The target is an HTH hxlR-type domain-containing protein from Oscillospiraceae.

Target sequence: MKKEKSKEKEKKGKKRGRSLSVVGEEEQDALLSHALQLVGGKWKLRILLVLGSAESLRYGEIRSRVAGITDMMLSQSLKNLCASGLIQRQQFQQIPPRVEYRLTEQASGALEAAVKLCSWAKHL

Starting binder sequence: NEEEILEALFEFMRNADKNPEKAYELLLEAVEELEEKGYSRETIIRLYAEIAFIEEEEIEESLNQ

This is the structural model for those sequences.
């Protein structure tokens, strides 16, 4: 155990990158599975992208900007995104109460990933 | 059935977001229409609270203005 790590370091020759590039298959699968639990499906990343274009949005504004989404799909997606901490719901005292949604700081990485997916899809 | 109530409430929410100054009027119209179809106010309030994440008491107070 002692010097096998230094031989691994030398063998890498730093051609394939650093520690994260050598994350084992099981850990990589667990990380990806967790990410997909939070942002997987047809709608969640699209909702995050729409919210990223504004400071906050009301339900109807999101509904109109995510093409093809139904009310039930949007309601469920918003519940899940709030539960995962990626968006937050803000309620204003009005009659009836006004509700708006906005990204949390936790969503920034998901947005970056969504942009990279768009870059990749651009060449398909 | 509850699907009909939900459809009407979602339509109200979309319309209220387009016309915030008429939100109270639109809420009253949606509730009255559903009540005319035989739905209880209690069920309407519960479902609205569920989809909008608003306390039932706040909705009840809005309707008692």
């Amino acid at each position: 155990m002692k010097k096998e790590k230094s031989k691994e370091k030398e063998k890498k020759g730093k051609k394939r990158g650093r520690s994260l590039s050598v994350v084992g298959e099981e850990e990589q699968d667990a990380l990806l599975s967790h990410a997909l639990q939070l942002v997987g499906g047809k709608w969640k990343l699209r909702i995050l992208l729409v919210l990223g274009s504004a400071e906050s949005l009301r339900y109807g504004e999101i509904r109109s900007r995510v093409a093809g989404i139904t009310d039930m799909m949007l309601s469920q997606s918003l519940k899940n995104l709030c539960a995962s901490g990626l968006i937050q719901r803000q309620q204003f005292q009005q009659i009836p109460p006004r509700v708006e949604y906005r990204l949390t700081e936790q969503a920034s990485g998901a947005l970056e990933a969504a942009v990279k997916l768009c870059s990749w899809a651009k060449h398909l | 059935n509850e699907e009909e109530i939900l459809e009407a409430l979602f339509e109200f929410m979309r319309n209220a977001d387009k016309n915030p100054e008429k939100a109270y009027e639109l809420l009253l119209e949606a509730v009255e229409e559903l009540e005319e179809k035989g739905y209880s106010r209690e069920t309407i309030i519960r479902l609205y609270a569920e989809i909008a994440f608003i306390e039932e008491e706040e909705i009840e107070e809005s309707l008692n203005q």

Every binding outcome here comes from scoring the interface of a predicted structure, so neither outcomes nor structures are measured.

Problem: How does D17H, in the binder's first helix, compare with the starting design?

Solution: D17H scores far above it and becomes the running best. Asp17 lies against target Arg58 and Gly60 and hydrogen-bonds to the Gly60 backbone. Histidine gives up that bond but keeps both neighbours and also reaches target Glu61. Binder Arg14 gains contact with target Arg63, while binder Phe53 loses contact with target Lys79. The ring probably covers this patch better than a short carboxylate does.

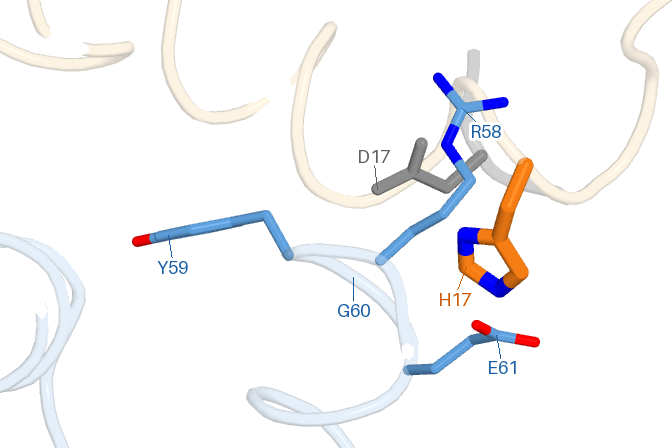
D17H beside target Arg58, Tyr59, Gly60 and Glu61, with the old side chain gray, the new one orange and the target's residues blue. Each close-up shows one of several predicted models, with close polar atoms joined by dashes; the text goes by what most predictions agree on, which may be fewer bonds.

Problem: What does E58N do in the binder's fourth helix?

Solution: E58N is expected to reduce affinity sharply and is dropped. Binder Glu58 hydrogen-bonds to target Gln91, whereas the asparagine design has no reliably predicted binding position. Asparagine is shorter and neutral, so glutamate's reach, its charge or both may matter.

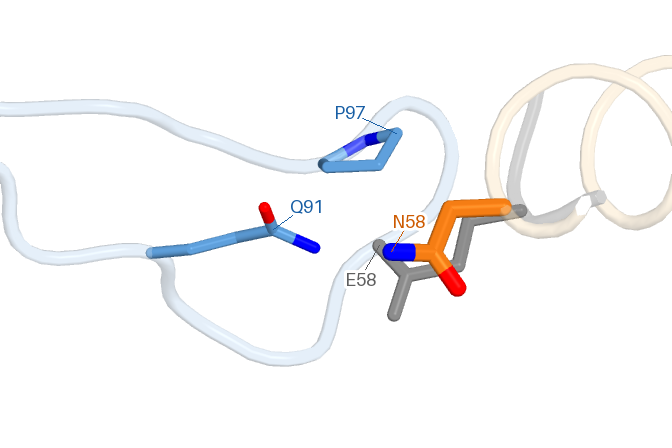
E58N with target Gln91 and Pro97.

Problem: How does the design fare with S62L, a turn further along that helix?

Solution: S62L is far inferior by the score, so serine stays. Ser62 only grazes target Ile95, Pro96 and Pro97, and with leucine the binder's placement becomes uncertain. The larger side chain may crowd this target loop, though such light contacts cannot establish the cause.

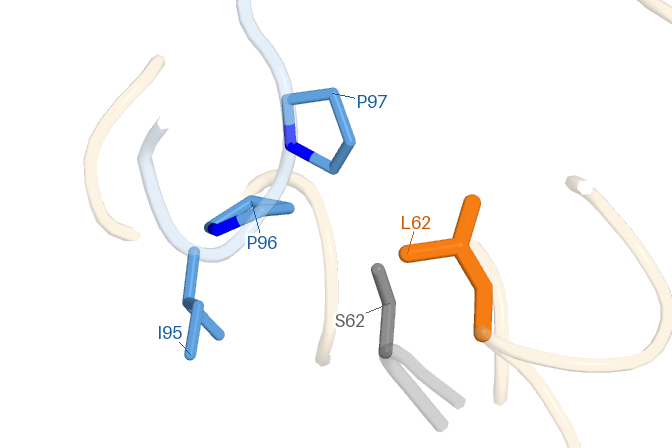
S62L next to target Ile95, Pro96 and Pro97.

Problem: A52S adds a hydroxyl in the binder's third helix. What follows?

Solution: A52S is expected to enhance affinity and joins D17H in the running best. Ala52 hardly meets target Arg89 and Tyr101, but Ser52 makes a backbone hydrogen bond with Arg89. Binder Phe53 regains target Lys79, and binder Ile54 now touches target Gln91. These gains suggest that the whole segment settles more closely against the target.

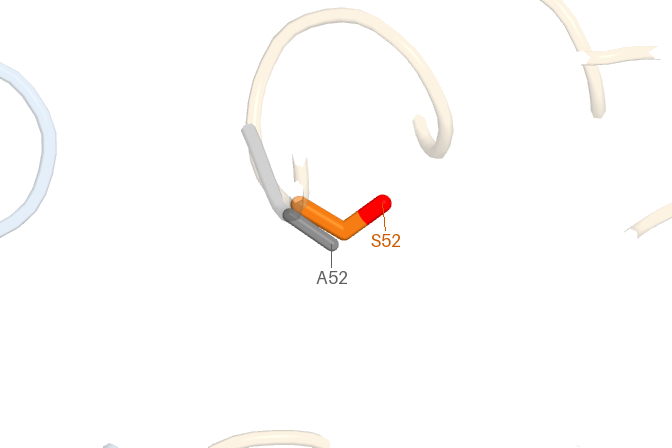
A52S, with no target residue near enough to be drawn.

Problem: What happens when R14K exchanges one positive side chain for another in the binder's first helix?

Solution: Predicted affinity is much lower with R14K, and arginine is retained. Arg14 forms a salt bridge with target Asp71 and rests against target Arg63 despite their like charges. The lysine design yields no dependable model of the complex. Charge alone seems insufficient, perhaps because lysine lacks arginine's flat, branched tip with its several hydrogen-bond donors.

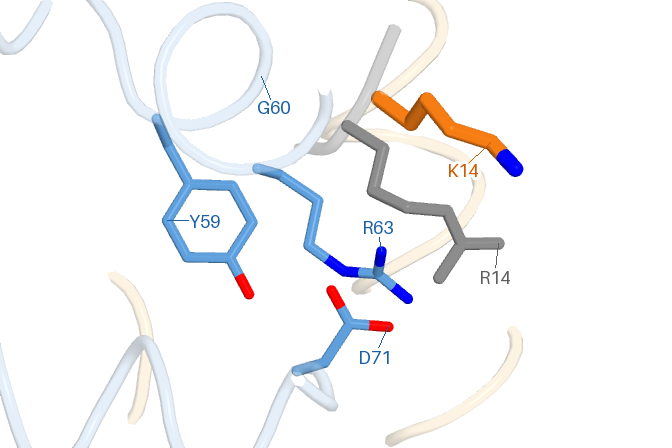
R14K laid onto the earlier design's pose, with target Tyr59, Gly60, Arg63 and Asp71.

Problem: What is the effect of A16G, also in the binder's first helix?

Solution: A16G scores below the running best and is set aside. Alanine and glycine both merely brush target Arg58. Binder Lys18 gains contact with that arginine, but binder His17 loses target Arg58, Gly60 and Glu61. Glycine tends to loosen helices, which may explain why its neighbour comes away.

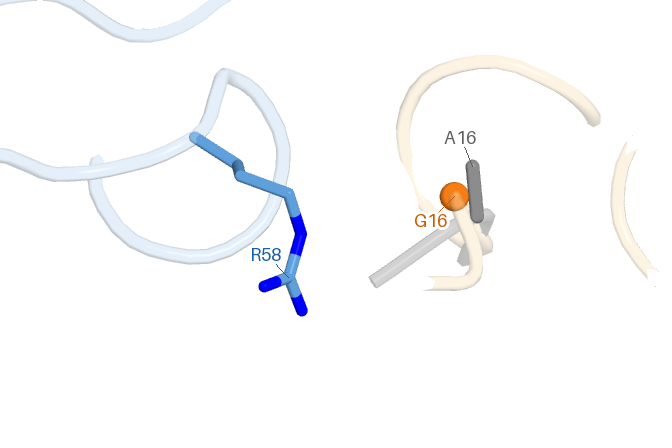
A16G near target Arg58.

Problem: How does F53M, in the loop after the binder's third helix, change the prediction?

Solution: F53M is superior by the score, making D17H/A52S/F53M the running best. Like phenylalanine, Met53 lies against target Lys79 and Arg89 and has a backbone hydrogen bond with Arg89. It also reaches target Tyr101, and binder Glu50 gains a backbone hydrogen bond with target Lys79. A flexible hydrophobic chain plausibly fits among these side chains better than a rigid ring.

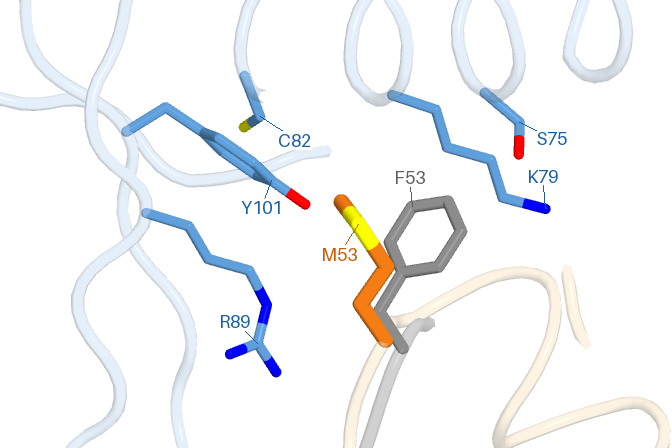
F53M among target Ser75, Lys79, Cys82, Arg89 and Tyr101.

Problem: M53D puts a negative charge at the same position. How does this design rank?

Solution: The M53D design is expected to be a much weaker binder, so methionine remains. Met53 contacts target Lys79, Arg89 and Tyr101, while the aspartate design cannot be placed with confidence. Although two of those neighbours are positive, the site appears to favor nonpolar contact with their long carbon stems and the tyrosine ring.

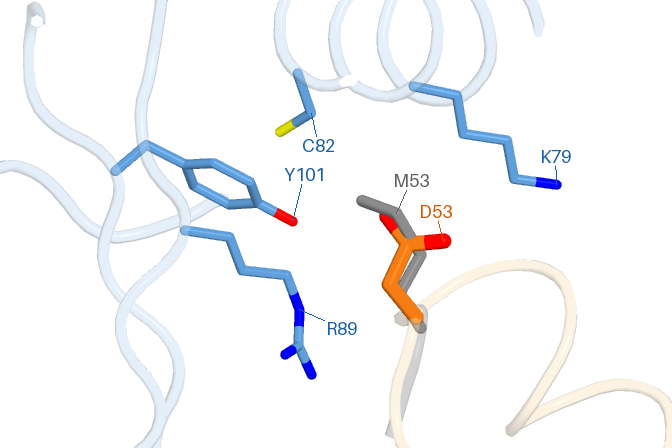
M53D superimposed on the earlier design's pose, with target Lys79, Cys82, Arg89 and Tyr101.

Problem: What comes of shortening an acidic side chain in the binder's third helix with E50D?

Solution: E50D scores about level with the running best and is not adopted. Asp50 keeps the backbone hydrogen bond that Glu50 makes with target Lys79 and adds a salt bridge to it. The extra pairing brings no clear benefit, possibly because the cost of shedding water offsets the attraction.

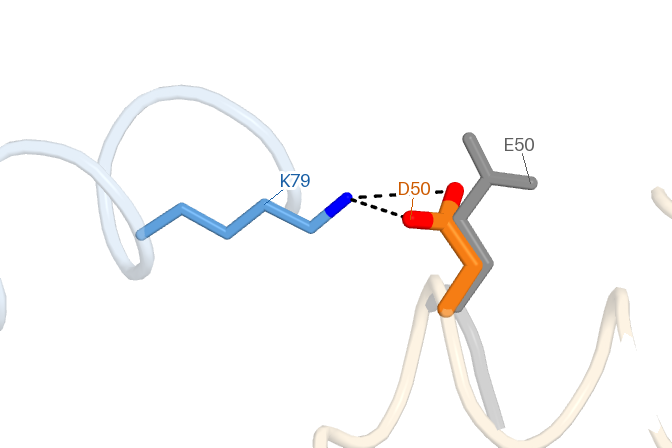
E50D beside target Lys79.

Problem: How does F10P, in the binder's first helix, affect the design?

Solution: F10P scores far below the running best and is discarded. Phe10 sits against target Tyr59, Asp71, Met72 and Ser75, and with proline no trustworthy arrangement emerges. Proline both removes the aromatic ring and tends to disrupt helices, and either effect could contribute.

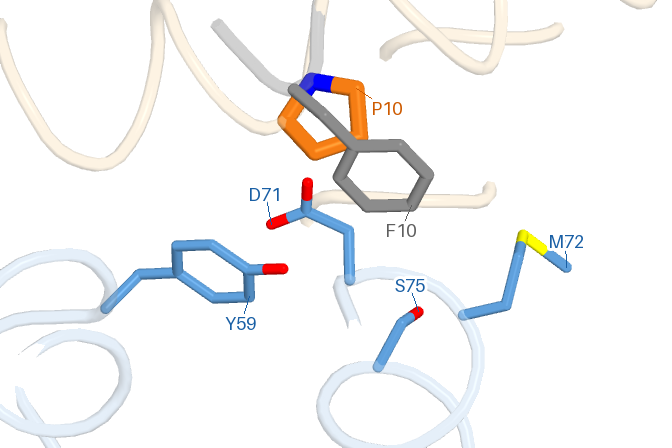
F10P laid onto the earlier design's pose, with target Tyr59, Asp71, Met72 and Ser75.

Problem: H17D restores the starting residue in the binder's first helix, now alongside Ser52 and Met53. What is the result?

Solution: H17D is expected to reduce affinity, so histidine is kept. Asp17 touches target Arg58 and Gly60, with a salt bridge to the first and a hydrogen bond to the backbone of the second. However, histidine's contact with target Glu61 disappears, as does that between binder Arg14 and target Arg63. Broader coverage again seems to count for more than these polar bonds.

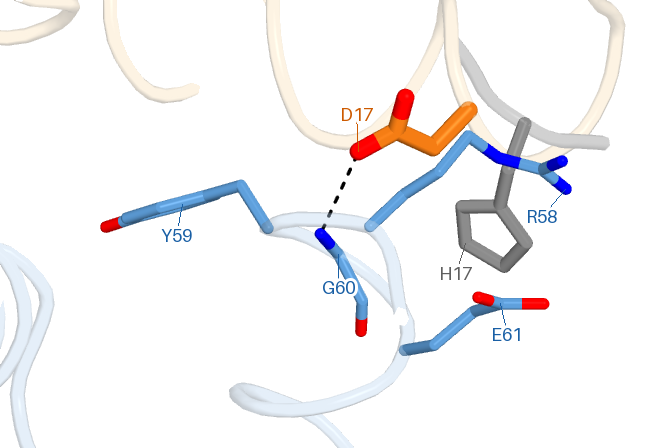
H17D with target Arg58, Tyr59, Gly60 and Glu61.

Problem: Where does I51T, in the binder's third helix, leave the design?

Solution: With I51T, predicted affinity is far lower, and the running best stands. Ile51 only skims target Ser75, yet the threonine design has no convincing binding position. The contacts do not explain so large a loss. Isoleucine may support the binder's own hydrophobic core in a way that the smaller, polar threonine cannot.

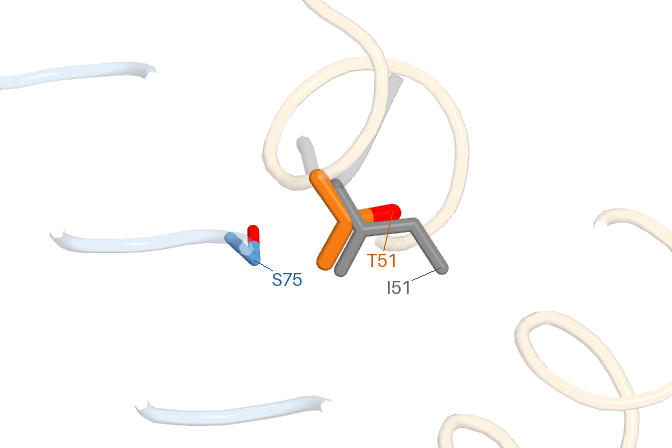
I51T near target Ser75.

Problem: F10I exchanges one hydrophobic residue for another in the binder's first helix. How does it compare?

Solution: By the score, F10I is greatly inferior, and it is not carried forward. Phe10 spans target Tyr59, Asp71, Met72 and Ser75, whereas isoleucine leaves the predicted complex uncertain. Hydrophobic character alone does not seem enough, and a shorter, branched side chain probably cannot cover the same surface as the ring.

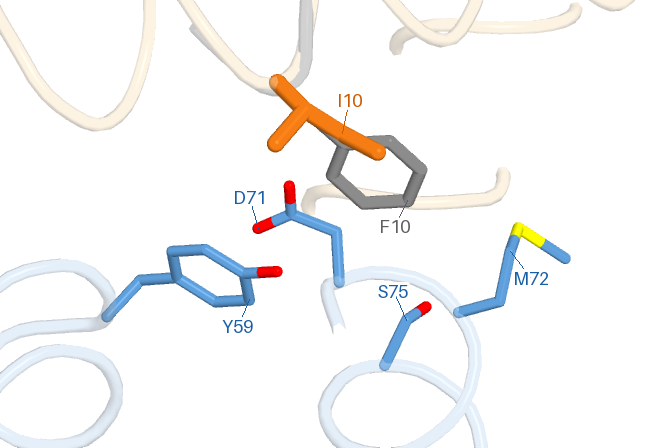
F10I overlaid on the earlier design's pose, with target Tyr59, Asp71, Met72 and Ser75.

Problem: What does S52Q do at the end of the binder's third helix?

Solution: S52Q is expected to give a weaker binder, so serine is retained. Gln52 preserves the backbone hydrogen bond with target Arg89, and binder Tyr24 gains contact with target Pro96. These contacts do not account for the decline, though the longer side chain may be harder to accommodate.

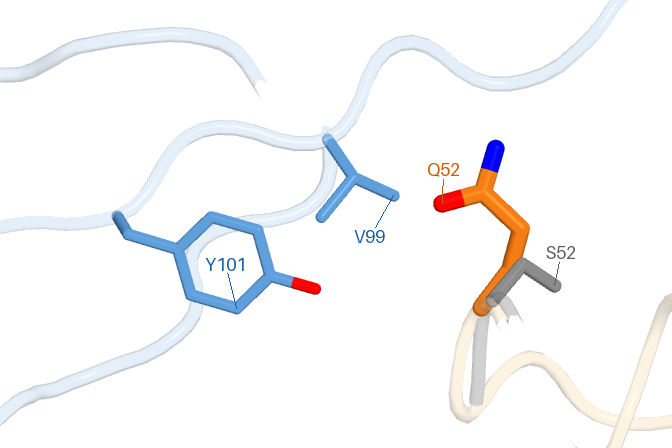
S52Q beside target Val99 and Tyr101.

Problem: E58R reverses a charge in the binder's fourth helix. What is predicted?

Solution: E58R scores far below the running best, which keeps its glutamate. The new arginine leans on target Pro97, but the hydrogen bond to target Gln91 is gone, and binder Ile54 also loses contact with Gln91. Together with E58N, this suggests that the position needs an acidic hydrogen-bond acceptor of sufficient reach.

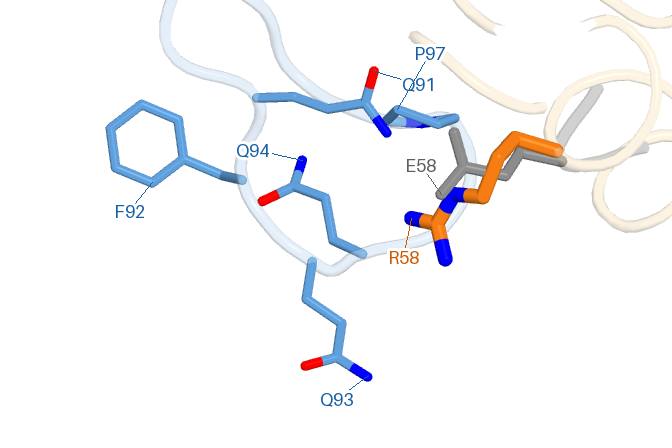
E58R with target Gln91, Phe92, Gln93, Gln94 and Pro97.

Problem: What happens when F10Y adds a hydroxyl to an aromatic ring in the binder's first helix?

Solution: F10Y is expected to reduce affinity greatly, and phenylalanine stays. The tyrosine design cannot be positioned reliably, in contrast to the fit of Phe10 against target Tyr59, Asp71, Met72 and Ser75. Since the ring is preserved, the site may lack room or a suitable partner for the hydroxyl.

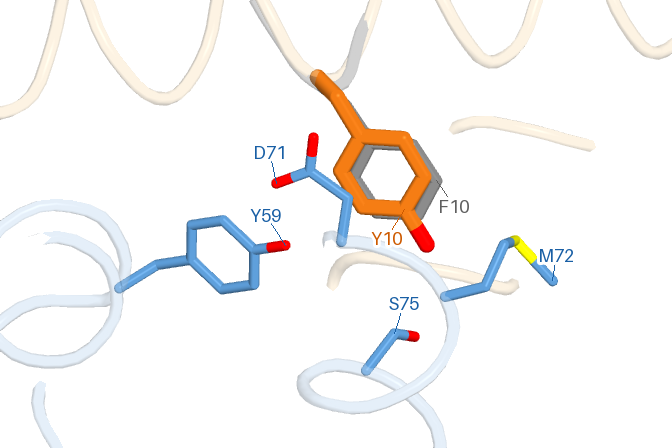
F10Y placed on the earlier design's pose, with target Tyr59, Asp71, Met72 and Ser75.

Problem: How does the design respond to S52I, a branched hydrophobic replacement in the binder's third helix?

Solution: Predicted affinity is much lower for S52I, which is dropped. Ile52 touches target Val99 but loses serine's backbone hydrogen bond with target Arg89. Its bulk may shift the backbone, in keeping with the decline for glutamine, which is also larger than serine.

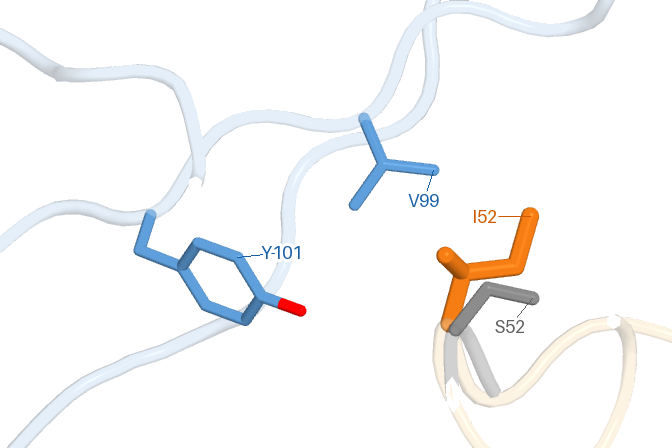
S52I next to target Val99 and Tyr101.

The best design overall carries D17H/A52S/F53M. It scores far above the starting design, and its interface is predicted with confidence.

Final binder sequence: NEEEILEALFEFMRNAHKNPEKAYELLLEAVEELEEKGYSRETIIRLYAEISMIEEEEIEESLNQ

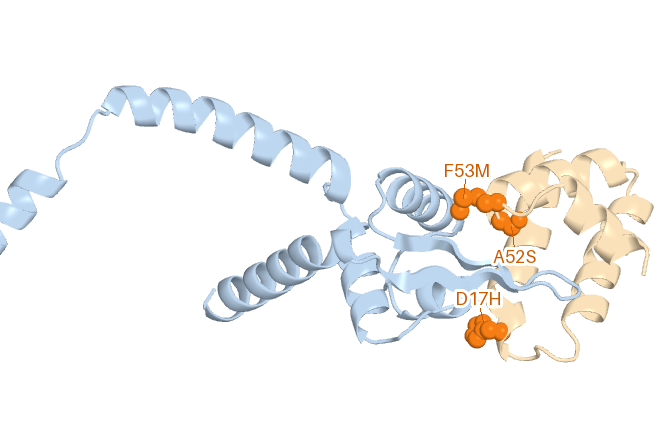
The whole final complex, with the target pale blue, the binder pale orange and the side chains changed by D17H/A52S/F53M as orange spheres.

In the binder's first helix, the predictions favor Phe10 against target Tyr59, Asp71, Met72 and Ser75, Arg14 paired with target Asp71, and His17 across target Arg58, Gly60 and Glu61. Further along the binder, they favor a small polar serine at 52 near target Arg89, a flexible hydrophobic methionine at 53 among target Lys79, Arg89 and Tyr101, and a glutamate at 58 reaching target Gln91. Binder Ala23, Tyr24, Leu27 and Ile54 line the target stretch from Ile95 to Val99, although no edit tests their preferences.

The predictions disfavor proline, isoleucine or tyrosine at binder position 10, lysine at 14, aspartate at 17 or 53, glutamine or isoleucine at 52, and asparagine or arginine at 58. They also favor keeping binder Ala16, Ile51 and Ser62 over the replacements tried, so light contact with the target does not make a position free to change. Across these designs, side-chain shape and fit appear to be better guides than simply adding a salt bridge.